Student: The target is a PAS domain-containing protein from Alphaproteobacteria: MFHKSIFSGVTEAQRLLITHWYQCRTPDGLVPRDAIDPGTVRSTLASLSVVEINEAGEGRFRIAGSRLRDIFGQDVRGRPVAEIAGAHGEGYALGLLSAIERGVPVGGVMETGSRLHAWLRLPLADDYGQLTQVMCHDELVSHRRQLLPTDTEAQPTRTSAPRFAA

The starting design is an 86-residue minibinder: MSEELKKKYKEALESLKKKKEEFKEKLAKENDPKSKRKLRALKLQSSMLISAIKSALENGDDSNPQLLKILEKYLKSFDKAIKKFA

In silico complex, binder last:
Amino acid sequence: MFHKSIFSGVTEAQRLLITHWYQCRTPDGLVPRDAIDPGTVRSTLASLSVVEINEAGEGRFRIAGSRLRDIFGQDVRGRPVAEIAGAHGEGYALGLLSAIERGVPVGGVMETGSRLHAWLRLPLADDYGQLTQVMCHDELVSHRRQLLPTDTEAQPTRTSAPRFAA
Amino acid sequence: MSEELKKKYKEALESLKKKKEEFKEKLAKENDPKSKRKLRALKLQSSMLISAIKSALENGDDSNPQLLKILEKYLKSFDKAIKKFA
Repeated sequence: MFHKSIFSGVTEAQRLLITHWYQCRTPDGLVPRDAIDPGTVRSTLASLSVVEINEAGEGRFRIAGSRLRDIFGQDVRGRPVAEIAGAHGEGYALGLLSAIERGVPVGGVMETGSRLHAWLRLPLADDYGQLTQVMCHDELVSHRRQLLPTDTEAQPTRTSAPRFAA
Repeated sequence: MSEELKKKYKEALESLKKKKEEFKEKLAKENDPKSKRKLRALKLQSSMLISAIKSALENGDDSNPQLLKILEKYLKSFDKAIKKFA
């Protein structure tokens, strides 16, 4: 469905984030927010964001790297996700829903002008074990050759059926 | 936005509000930790869809043709979940 483009290609930063996410995974399949090591993800921070979803289902940017304005045309820090306009905002909101529903990394690649927007959504658990935060990465690349395969052995879910190649 | 699409969004919105309340009620009565986690997730998913519809209605936005398909998918999934926790 809207997951068809999941991991059709990822950037180097996104591969690092996916690997780290799976390394932080608890036996119940959750990644607590606090398990994410800031030092490990530091190189990705300029394109990284964290969205918190409240009980009304409204997403708000809590952390947002400076390069996000290159993609969304505005500084999104502290702002509602609903303020993102156009195709980027629509894809962003659906990616958040998909990550929350599936409980695993989801991503895709979307054409935007002459470039490609590679997006990644990583669900994070709050202190109560609820998936209420999503760590996001968004990067523009010029050519599909800059994207890496999505089925690396760094994903522990590959030990069973390949149905969630997240 | 066409009047036909607006009507469909309003109908989906009311259906989602009802399903969210059912998940909330079942969550309040549920004692099994695994079942409680599932119900909380269903409640949050319904809230996210409600928010998306409200945003589309407020902005007159018909640029996301997949939203109706997504709503239909989730409403069917929610109906199955409500029966499972009956």

How does it sit?

Tutor: On the binder's second helix, Met48 nestles among the target's Ile53, Gly57, Leu96, Leu97 and Ile100. On its third helix, Lys73 and Tyr74 engage the target's Glu101. All structures and outcomes here are computed predictions, untested by experiment.

Student: Would Q45W hurt the binder's grip?

Tutor: Yes, predicted binding weakens sharply. The binder's Gln45 lies against the target's Leu97 and Glu101; with tryptophan, no reliable pose emerges. The large ring may not fit.

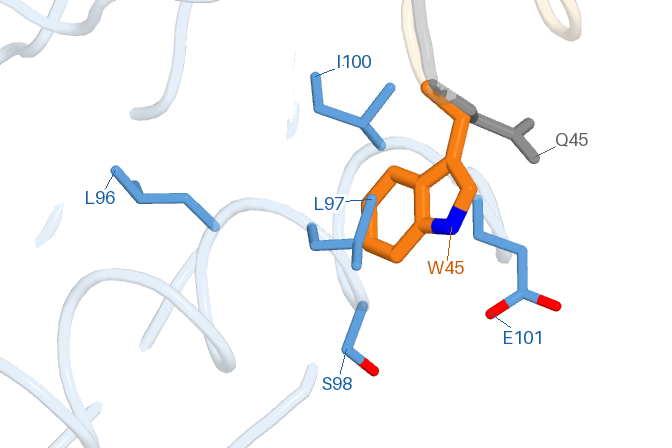
Q45W overlaid on the earlier pose near Leu97 and Glu101, with old side chains gray, new ones orange and target residues blue. Each close-up shows one of several predicted models, with close polar atoms joined by dashes; the description keeps to bonds found in a majority of the models.

Student: Judge R40L/I70A: does binding drop?

Tutor: Yes, steeply, by prediction. The binder adopts another pose, with position 40 trading the target's Gln130 for Ile53, Ile100 and Thr132. Shortening binder Ile70 loses target Phe2 and Leu94. Either mutation could be responsible.

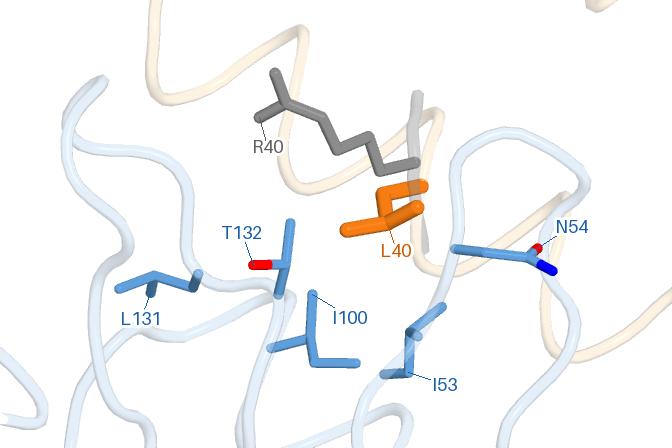
R40L near target Ile53, Ile100 and Thr132, with the old binder overlaid on the new pose.

Student: Is M48F bad news?

Tutor: Yes, predicted binding suffers. The binder docks differently, its Phe48 meeting target Phe61, Val81, Tyr92, Ala93 and Leu96. Flexible methionine probably fits the original hydrophobic patch better than a rigid ring.

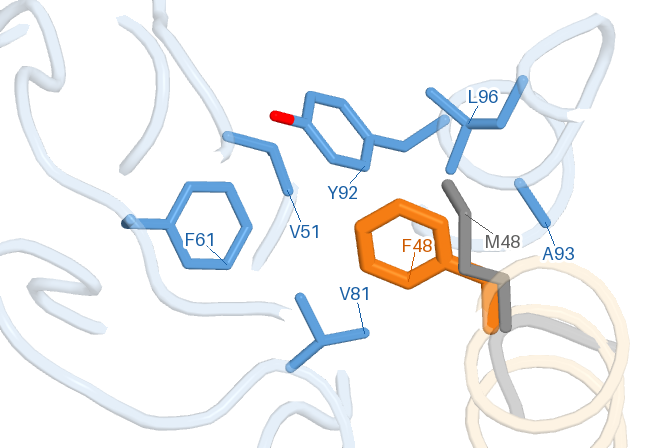
M48F near target Phe61, Tyr92 and Leu96, with the old binder overlaid on the new pose.

Student: Would swapping the running best for S47Q/S51A/D61F improve things?

Tutor: No, it's a lateral move in the predictions. Binder position 47 keeps touching target Ala56 but loses its hydrogen bond to Glu55's backbone. Position 51 stays peripheral, while removing binder Asp61 relieves a like-charge encounter with target Glu90. These effects may cancel, and the starting design stays.

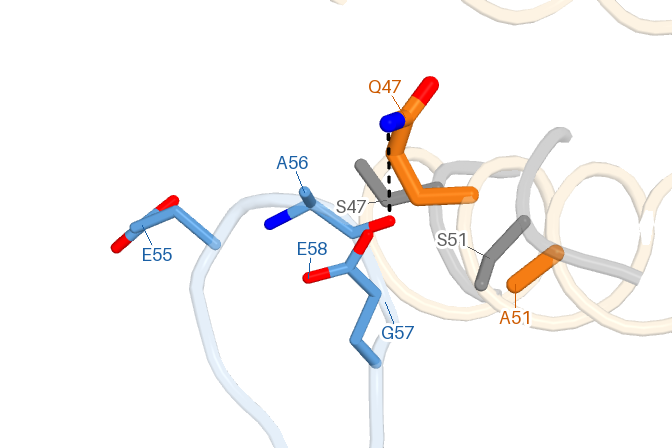
S47Q and S51A beside target Glu55, Ala56 and Gly57.

Student: Would S47Y loosen the grip?

Tutor: Yes, the expected loss is large. The binder's Ser47 fits against the target's Glu55–Ala56 loop, whereas tyrosine leaves the docking uncertain. Since glutamine was tolerated in the previous candidate, ring bulk seems likelier to blame than a missing hydrogen bond.

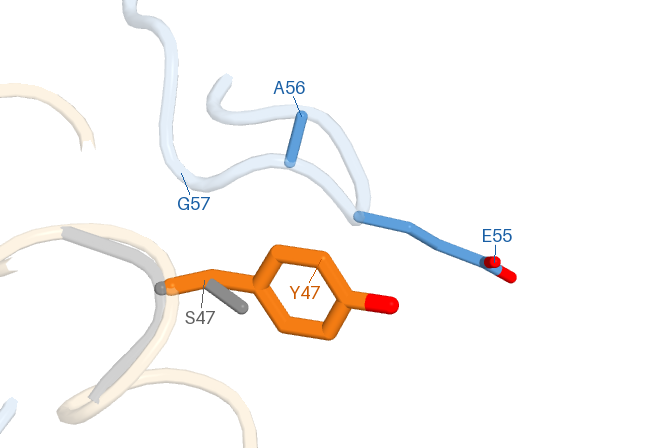
S47Y overlaid on the earlier pose beside target Glu55 and Ala56.

Student: Your verdict on R37Y: does binding fall?

Tutor: Yes, predicted binding plunges. The binder's Arg37 only grazes target Asp28, Gly129 and Gln130, yet the mutant finds no dependable placement. Such faint contacts don't explain the loss.

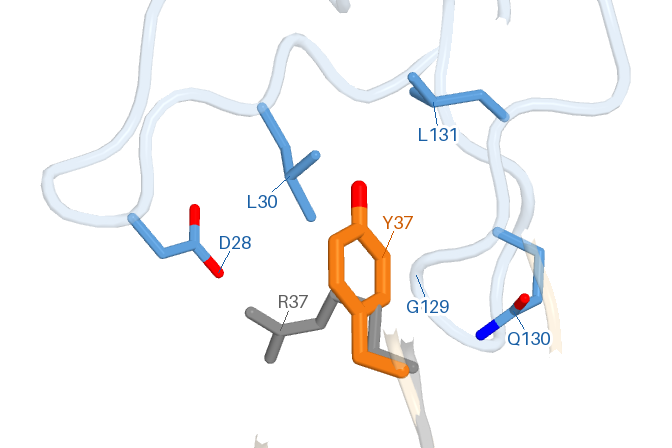
R37Y overlaid on the earlier pose near target Asp28, Gly129 and Gln130.

Student: Does M48S/N64W spell trouble?

Tutor: Yes, modelled binding suffers badly, with no trustworthy pose. Small, polar serine probably cannot cover the patch beneath binder Met48. But tryptophan also replaces Asn64, a binder loop residue touching target Glu90, so the blame is uncertain.

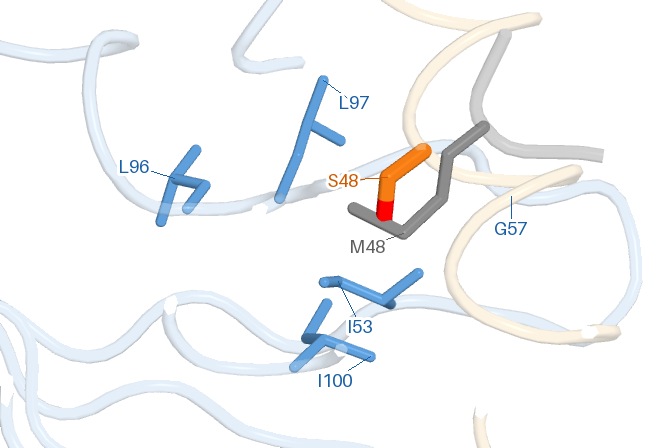
M48S with target Ile53, Leu96, Leu97 and Ile100.

Student: Would switching to L44I/L49Q/D61N be an improvement?

Tutor: No, it's a major predicted setback, and the docking becomes unclear. Binder Leu44 skims target Ile53 and Ile100, while Leu49 rests on Leu97. Polar glutamine may spoil that hydrophobic contact, outweighing any relief from neutralizing binder Asp61, though no mutation is isolated.

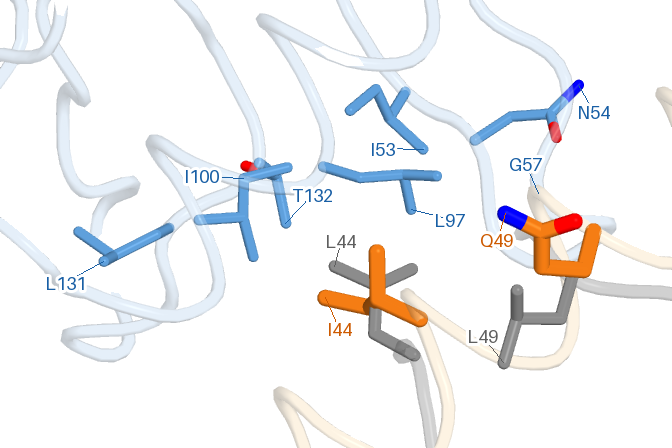
L44I and L49Q near target Ile53, Leu97 and Ile100.

Student: Would L44K/L49K/K73D weaken the hold?

Tutor: Yes, greatly, according to the predictions, which settle on no pose. Both binder leucines become charged beside hydrophobic surface, and Lys73's salt bridge partner, target Glu101, would now face another acid. Any of these could hurt.

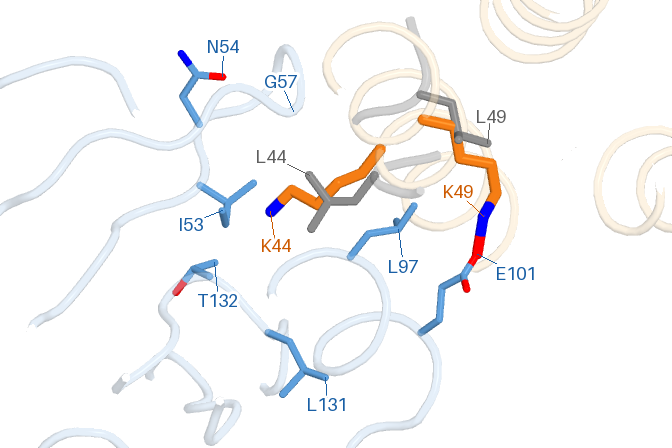
L44K and L49K near target Ile53, Leu97 and Glu101.

Student: Judge K20E/Q45K: does binding drop?

Tutor: Yes, computed binding drops. Binder position 20 loses its faint touch on target Glu55, and Lys45 keeps target Glu101 but leaves Leu97. The pose shifts, costing the binder Ser47's hydrogen bond and Ile70's contact with target Leu94. The starting design remains the running best.

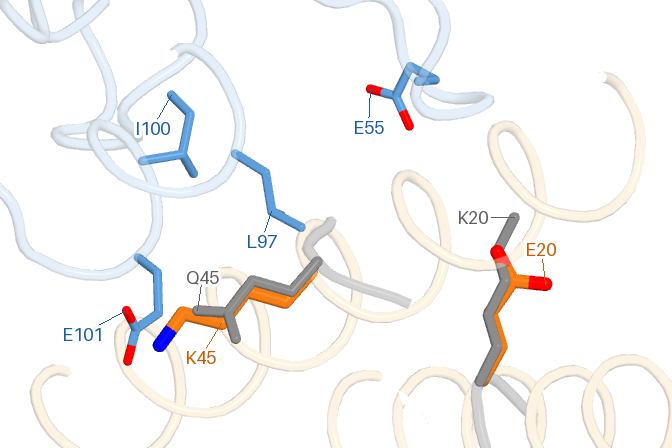
Q45K and K20E with target Glu55, Leu97 and Glu101.

Student: Is E58K bad news for binding?

Tutor: No, good news: predicted binding rises, and this becomes the running best. Neither residue at binder position 58 steadily touches the target, so contacts don't explain it. Longer-range attraction to the target's acidic residues is one possibility.

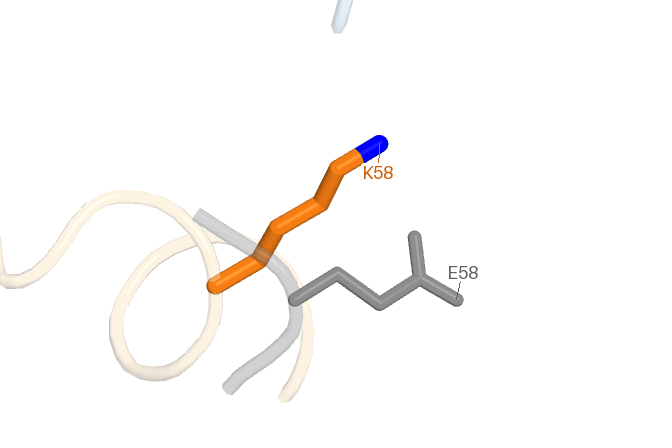
E58K, with no target residue close enough to draw.

Student: Would adding N59K/K73R improve on the running best?

Tutor: Yes, an improvement is predicted, and both carry forward. Binder position 59, previously out of contact, now hydrogen-bonds to target Ala82's backbone. In the E58K design, binder Lys73 sits near the like-charged target Arg102; arginine instead forms a salt bridge with Glu101. Either change could help.

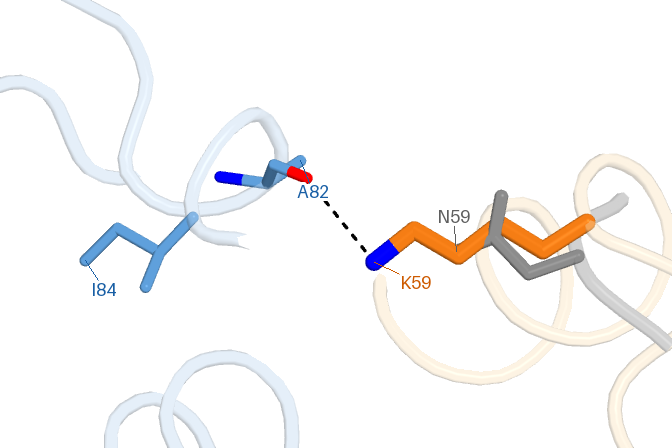
N59K near target Ala82 and Ile84.

Student: Would Y74F/S77K hurt the grip?

Tutor: No, it's expected to strengthen it, and both stay. Binder Phe74 gives up tyrosine's hydrogen bond to target Glu101 but still lies against that residue and Leu97. Binder Lys77 reaches Glu101 for a salt bridge where serine made no lasting contact, plausibly more than compensating.

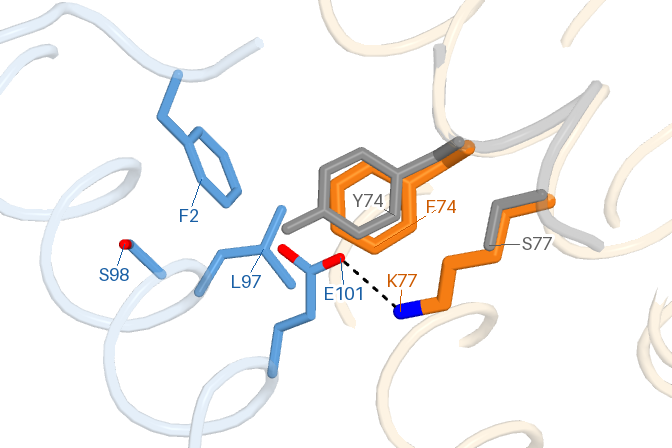
Y74F and S77K near target Leu97 and Glu101.

Student: Assess K34E/M48F/R73K: does binding decline?

Tutor: Yes, drastically in the predictions, with no convincing pose, so the running best stands. Binder Lys34 has no regular target partner, but Met48 covers the hydrophobic patch and Arg73 pairs with target Glu101. Phenylalanine at 48 already fared worse alone, making it the leading suspect.

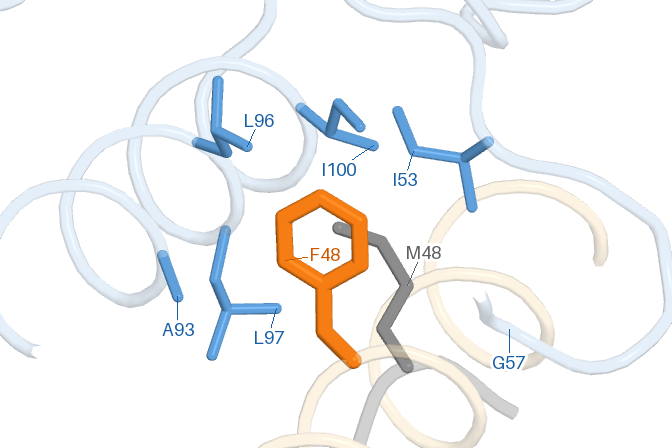
M48F among target Ile53, Leu96, Leu97 and Ile100.

Student: Is A52I/S55M/Q66E bad news?

Tutor: No, modelled binding rises, giving a new running best. Binder Ile52 reaches target Ala93, Leu94 and Leu97, where alanine fell short. Met55 extends serine's glancing contact with target Ala82 across Gly89 and Glu90, while binder Glu66 stays clear of the target. The added nonpolar contact probably outweighs losing binder Lys59's hydrogen bond and Asn64's packing against target Glu90. Binder Asp61 also stops crowding that acid.

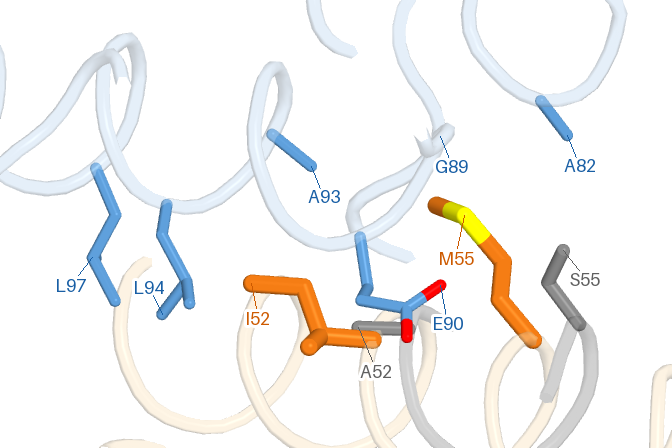
S55M and A52I near target Ala82, Glu90, Leu94 and Leu97.

Student: Would swapping in L49V/I70F be a step up?

Tutor: No, predicted binding is about level, so neither is kept. Binder Val49 still meets target Leu97, and Phe70 retains Leu94 while adding Phe2. Elsewhere, binder Lys20 hydrogen-bonds to target Glu55's backbone, Lys59 touches Glu90 and Asn64 touches Phe2, without apparent benefit.

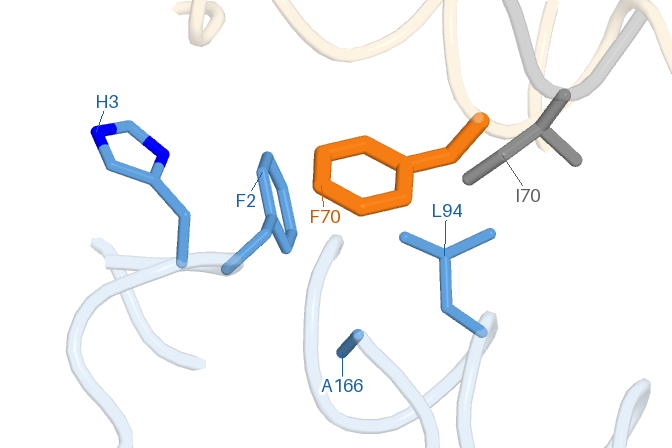
I70F near target Phe2, His3 and Leu94.

Student: Which design comes out best overall?

Tutor: The one carrying A52I/S55M/E58K/N59K/Q66E/K73R/Y74F/S77K, predicted to bind far better than the start, with a confidently modelled interface: MSEELKKKYKEALESLKKKKEEFKEKLAKENDPKSKRKLRALKLQSSMLISIIKMALKKGDDSNPELLKILERFLKKFDKAIKKFA

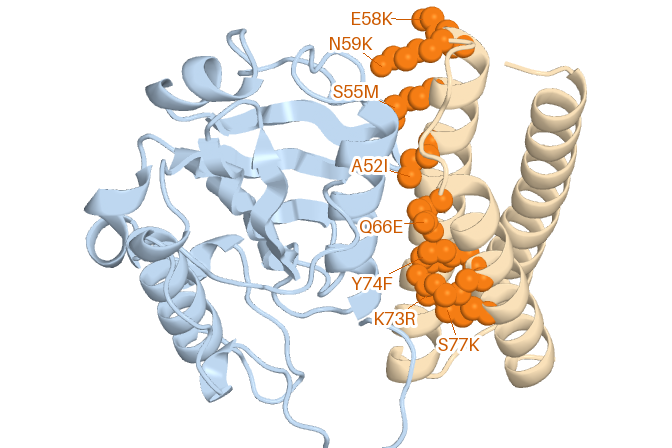
The final complex, with the target pale blue, the binder pale orange and mutated side chains as orange spheres.

Student: So what does this target want from a binder?

Tutor: The predictions favor nonpolar coverage of the target's helical surface from Ala93 to Ile100 and nearby Ile53. On the binder, that means flexible Met48 at the center, flanked by Leu44, Ile52 and an aliphatic residue at 49, with Met55 extending toward target Ala82. Binder positions 70 and 74 suit hydrophobic side chains against target Leu94 and Leu97.

At the rim, they favor positive residues at binder positions 73 and 77 facing target Glu101, Gln45 beside that acid, and Ser47 against the target's Glu55 backbone. Lysine at binder position 58 is favored without direct contact.

They disfavor aromatic rings at binder positions 37, 45, 47 and 48. Polar or charged replacements at 44, 48 and 49, and an acid at 73, also look risky, though that evidence comes only from combined mutations.